# Substitutions in a minibinder against an ERCC4 domain

The target is an ERCC4 domain-containing protein from a Deltaproteobacteria bacterium, and the binder is a 73-residue minibinder.

Target sequence: MNTSNEKITIIIDTREQLPYRFPHPTLRKALPAGDYSLLGYESKMALERKTKADAYGTIGKGRSRFVVELERLATYDYAAIIVESSLSDFLKPPPRSKLHPKSAINSLIAWSIRYNISVFFTDNRTLGQTVALRLLEKYWKGQQHHIK

Starting binder: MLEPMSDYIRPPDEPPSPSTRRRVREPADLLRDVLREHGSDAGIAVIFKDAEGRLWLLYVTLEGATLYPAEAR

The site centres on a target strand, Ser118 to Phe121, which pairs with the binder's first strand. On one side, the binder's helix lies along a target helix bearing Leu127, Thr130, Val131, Arg134 and Lys138. On the other, its terminal loops and sheet meet a largely hydrophobic surface that includes target Leu87, Leu91, Ile105, Ile109 and Ile113. Throughout, residues numbered above 73 belong to the target, and the rest to the binder.

All structures and binding changes here are computed predictions, not experimental observations. Each mutant is made from the running best and compared with it.

## 1. A72P

Ala72, in the binder's C-terminal loop, rests against target Ile109. The predicted effect of A72P on binding is neutral, so the starting design remains the running best. Proline reaches both Ile109 and Ile113, but binder Arg73 loses its backbone hydrogen bond to Asn106. The gain and the loss may cancel.

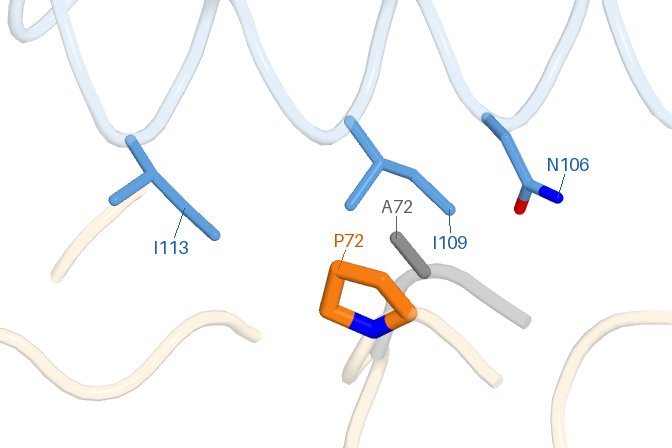
A72P near target Asn106, Ile109 and Ile113, with the old side chain in gray, the new one in orange and target residues in blue. Only one of the repeated predictions is pictured each time, with dashes for its possible hydrogen bonds; the text follows the consensus of the predictions, so the two can differ.

## 2. Y8F

Tyr8, in the N-terminal loop, contacts target Leu91, Lys102 and Ile105. The Y8F mutant likely binds on par with the running best. Without its hydroxyl, the ring trades Leu91 for Asn106 and Ile109. Binder Pro4 picks up Leu91, and Ile47 gains Ile109 as Ala72 loses it. The hydroxyl appears dispensable.

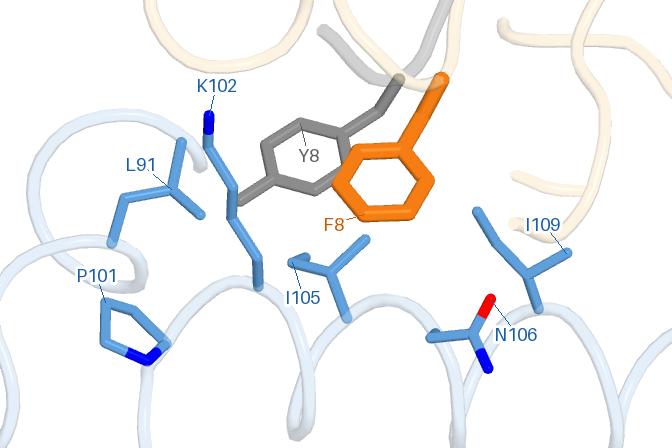
Y8F with target Leu91, Lys102, Ile105, Asn106 and Ile109.

## 3. G43V

Gly43, just before the first strand, only grazes target Phe121 and Asp123. G43V is expected to leave the binder equally potent. Valine makes equally little contact, although binder Tyr59 now meets Leu87. The added side chain seems to find no pocket to fill.

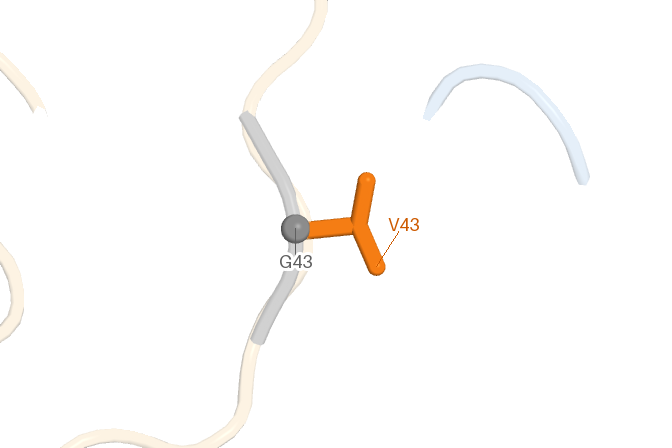
G43V, with no target residue near enough to be drawn.

## 4. L55V

Leu55, on the second strand, lies against target Ile109 and Ile113. With L55V installed, the model predicts an equivalent binder. Valine keeps both partners, and binder Ile47 also reaches Ile109. A shorter hydrophobic side chain apparently covers this patch adequately.

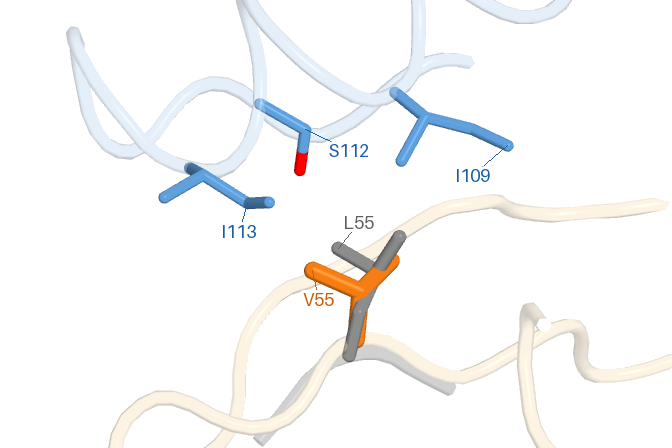
L55V with target Ile109, Ser112 and Ile113.

## 5. L30A

Leu30, in the binder's helix, leans on target Arg134. In the calculation, L30A performs like the running best. Alanine makes no lasting contact, and binder Leu31 and Val34 both lose Val131. These contacts probably contribute little, since shedding them carries no clear cost.

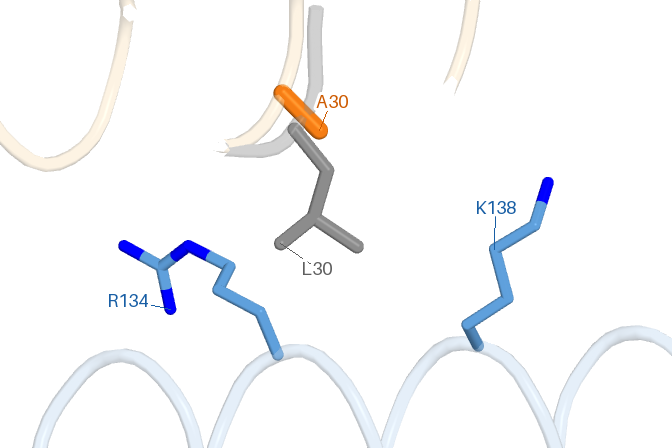
L30A with target Arg134 and Lys138.

## 6. K49I

Lys49, on the first strand, hydrogen-bonds to the backbone of target Ile113 and touches Ile113 and Asn116. K49I has no net effect on predicted binding. Isoleucine keeps only the nonpolar contact with Ile113. Elsewhere, Pro4 gains Leu91 and Ile47 gains Ile109, while Tyr8 loses Lys102 and Ala72 loses Ile109. The hydrogen bond may be worth little because water competes for it.

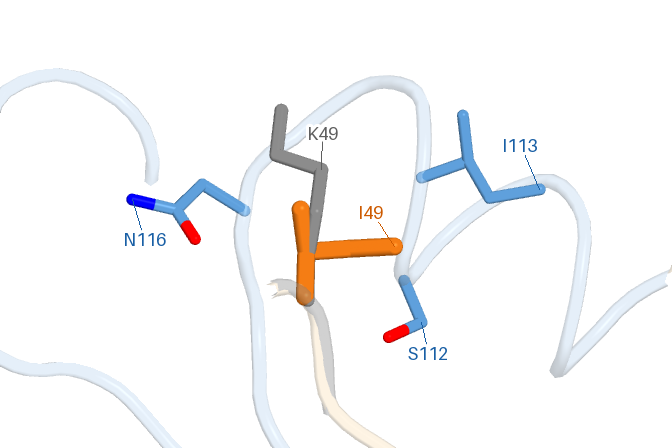
K49I with target Ser112, Ile113 and Asn116.

## 7. E37F

Glu37, in the helix, forms a salt bridge with target Arg134. Predicted binding for E37F is level with the running best. The ring only brushes Thr130 and Arg134, while binder Ile44 gains Leu127 and Tyr8 loses Ile105. Surface salt bridges often repay little more than the cost of shedding water, which may be the case here.

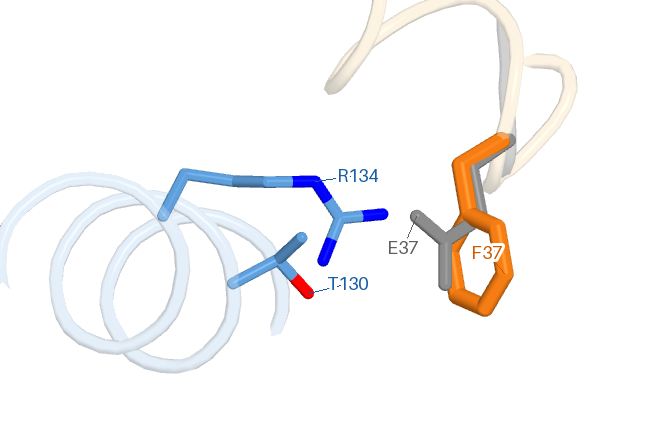
E37F with target Thr130 and Arg134.

## 8. E26K

Glu26, earlier in the helix, lies against target Lys138 and forms a salt bridge with it. The charge reversal E26K is modelled as equally potent. The new lysine hardly meets Lys138. Both side chains are long and flexible, so they can probably keep their like charges apart.

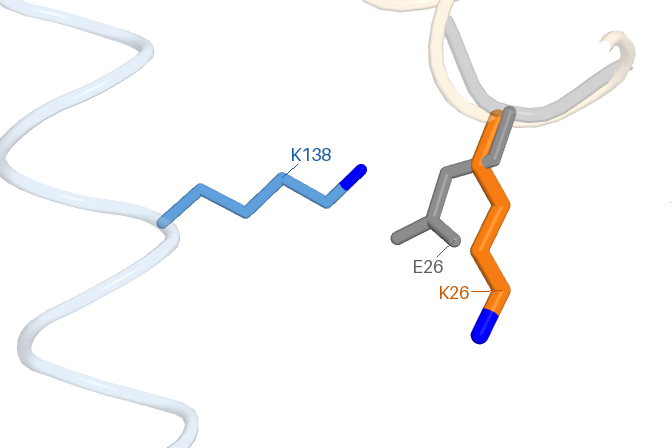
E26K with target Lys138.

## 9. P69V

Pro69, on the third strand, has no persistent contact with the target. With P69V installed, the binder is predicted to be superior, and this mutant becomes the running best. Valine makes no steady contact either, so the interface does not explain the gain. One possibility is a better-formed sheet: valine favors strands and supplies the backbone NH that proline lacks.

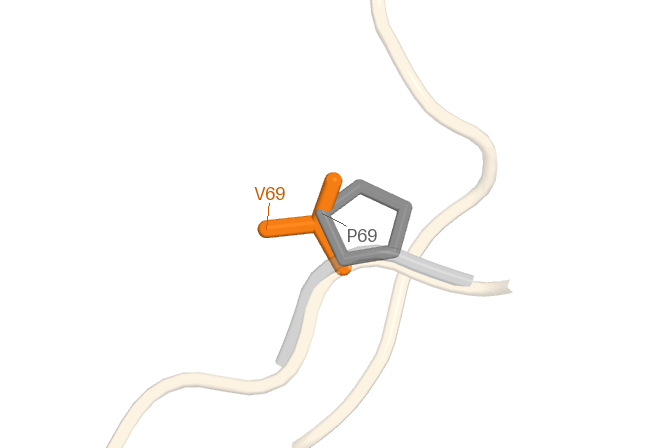
P69V, with no target residue near enough to be drawn.

## 10. E71D

Glu71, in the C-terminal loop, skims target Asn106 and Ile109. Added to P69V, E71D is computed to perform like the running best. The shorter aspartate only skims Ile109. Binder Met5 loses Ile105, and Ala45 and Leu57 lose Leu87, without a clear penalty. Neither acid appears to do much at the interface.

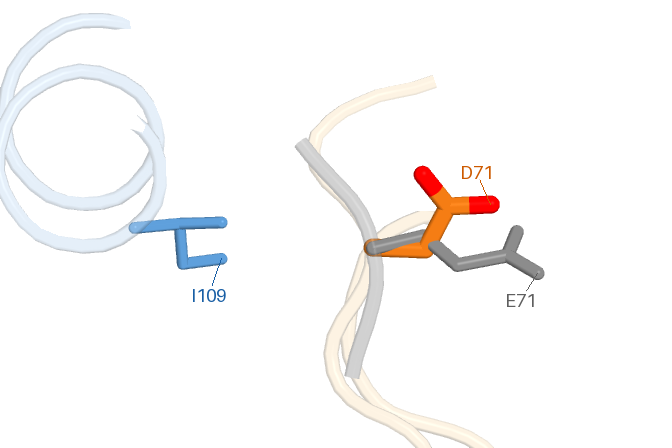
E71D with target Ile109.

## 11. A72E

Ala72 still contacts target Ile109 in the running best. A72E brings no net change in predicted binding. Glutamate gives up Ile109 and only grazes Asn106, and binder Leu57 loses Leu87. Since proline was also tolerated, the side chain at this position probably matters little.

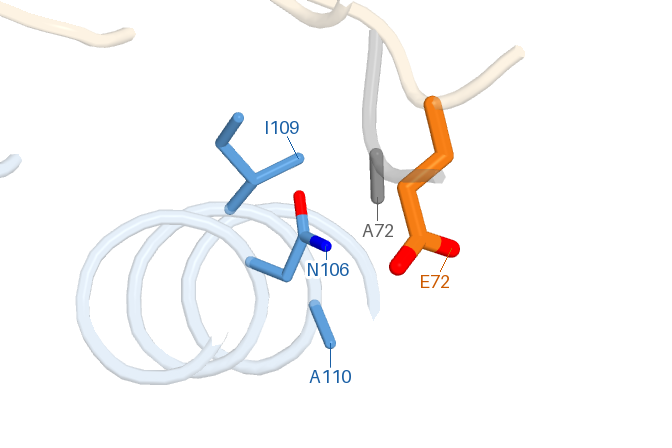
A72E with target Asn106, Ile109 and Ala110.

## 12. A42P

Ala42, in the loop joining the helix to the first strand, sits against target Asp123. The A42P mutant is predicted to bind far more loosely than the running best and is discarded. The model cannot place it on the target with confidence, so there are no reliable new contacts to read. Proline restricts the backbone and removes an NH, which may distort the connection between two of the binder's main contact elements.

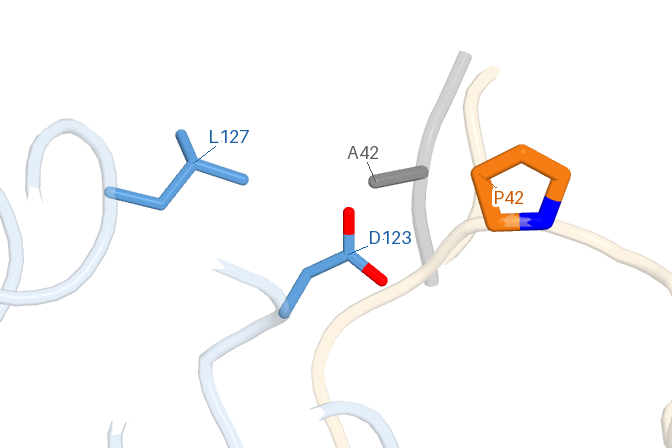
A42P with target Asp123 and Leu127.

## 13. V34I

Val34, in the helix, contacts target Thr130 and Val131. V34I is expected to leave potency unchanged. Isoleucine keeps both partners and extends to Arg134, while binder Leu31 loses Val131. The extra methylene seems to redistribute the packing without improving it.

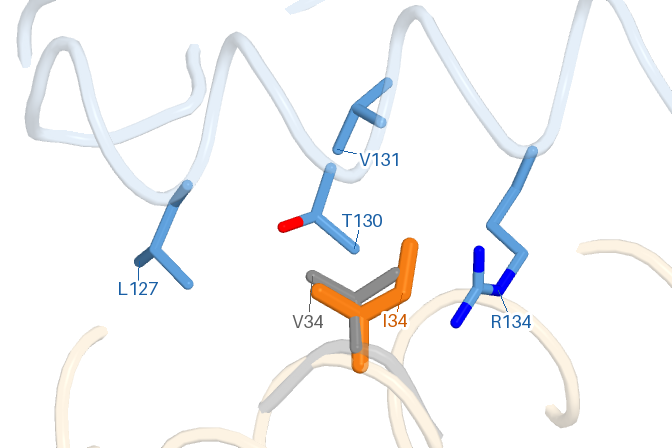
V34I with target Leu127, Thr130, Val131 and Arg134.

## 14. P27N

Pro27, in the helix, makes no sustained contact with the target. With P27N installed, the model predicts a superior binder, and the running best now carries P69V/P27N. Asparagine itself only brushes Lys138, but binder Arg23 gains a hydrogen bond to Ser118 and Pro4 gains Leu91. The benefit is probably indirect: removing proline may let the helix settle into a more favorable position.

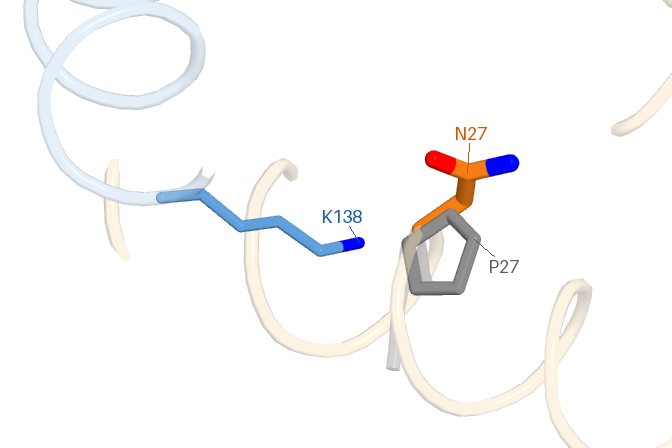
P27N with target Lys138.

## 15. I47T

Ile47, on the first strand, forms a backbone hydrogen bond with target Val119 and lies against Phe121. I47T is computed to perform like the running best. Threonine keeps the strand pairing and gives up Phe121, adding hydrogen bonds with Ser112, Ser118 and the Val119 backbone. Binder Ala72 gains Ala110, while Arg23 loses its bond to Ser118 and Leu31 loses Val131. Polar gains plausibly offset these losses.

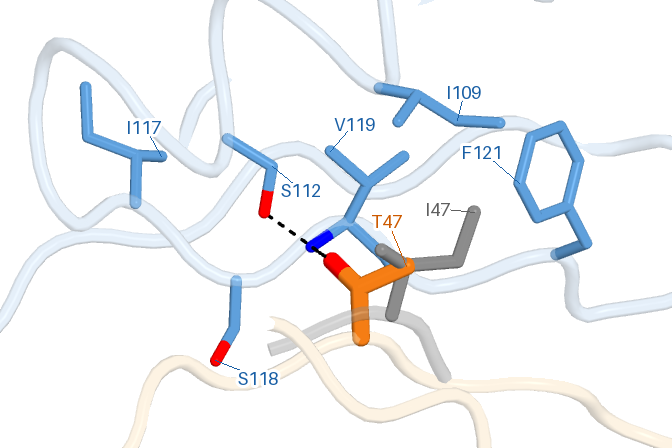
I47T with target Ser112, Ser118, Val119 and Phe121.

## 16. M1I

Met1, at the binder's N-terminus, has no stable partner on the target. M1I has no net effect on predicted binding. Isoleucine finds no partner either, as might be expected at a mobile chain end.

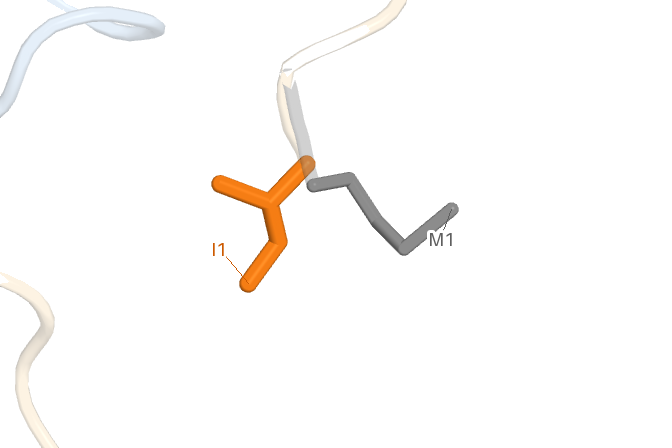
M1I, with no target residue near enough to be drawn.

## 17. L30M

Helix residue Leu30 still rests on target Arg134. The L30M mutant likely binds on par with the running best. Methionine reaches Leu135 as well as Arg134, while binder Met1 gains Leu87 and Phe48 gains Ser118. Together with L30A, this suggests that neither more nor less contact here makes much difference.

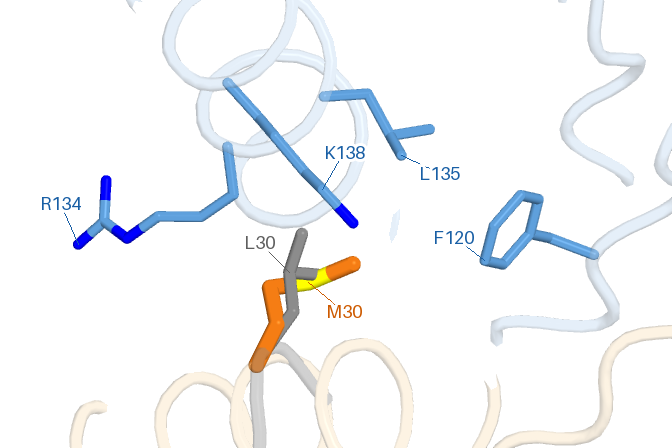
L30M with target Phe120, Arg134, Leu135 and Lys138.

## 18. L31I

Leu31, in the helix, contacts target Phe120 and Val131. L31I is modelled as equally potent and is not carried forward. Isoleucine retains Phe120 but loses Val131, while binder Leu30 gains Leu135. Either isomer seems able to cover the aromatic ring.

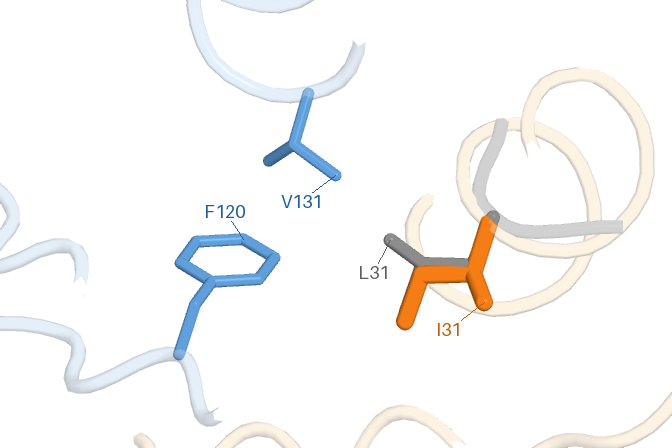
L31I with target Phe120 and Val131.

## The resulting design and what the target asks for

The overall best is P69V/P27N. It is predicted to bind far better than the starting design, with a confidently modelled interface.

Final binder: MLEPMSDYIRPPDEPPSPSTRRRVRENADLLRDVLREHGSDAGIAVIFKDAEGRLWLLYVTLEGATLYVAEAR

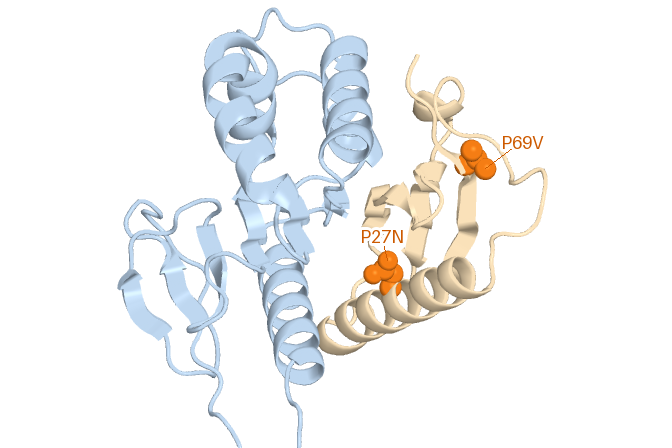
The final complex, with the target in pale blue, the binder in pale orange and the side chains that differ from the start as orange spheres.

The modelled interface centres on strand pairing, with the backbones of binder Ala45 and Ile47 bonded to target Phe121 and Val119. Hydrophobic side chains surround it: Val46 and Leu31 cover Phe120, Val34 meets Thr130 and Val131, and Leu55 covers Ile109 and Ile113. Met5 and Tyr8 extend over the surface from Leu87 to Ile109, and His38 hydrogen-bonds to Thr130. Several of these positions, including 5, 38, 45 and 46, are untested, so their importance is inferred from structure alone.

The predictions favor keeping this arrangement and are compatible with aliphatic residues at 31, 34 and 55, an aromatic ring at 8, and isoleucine or threonine at 47. Positions 30 and 72 are permissive, and the polar contacts at 26, 37 and 49 can each be given up. Extra contacts alone do not reliably help.

Above all, the predictions favor attention to the binder's backbone. Both gains come from replacing a proline that makes no steady target contact, with valine at strand position 69 and asparagine at helix position 27. Proline is tolerated at 72, near the chain end, but should be avoided at 42, where alanine suits the loop leading into the pairing strand.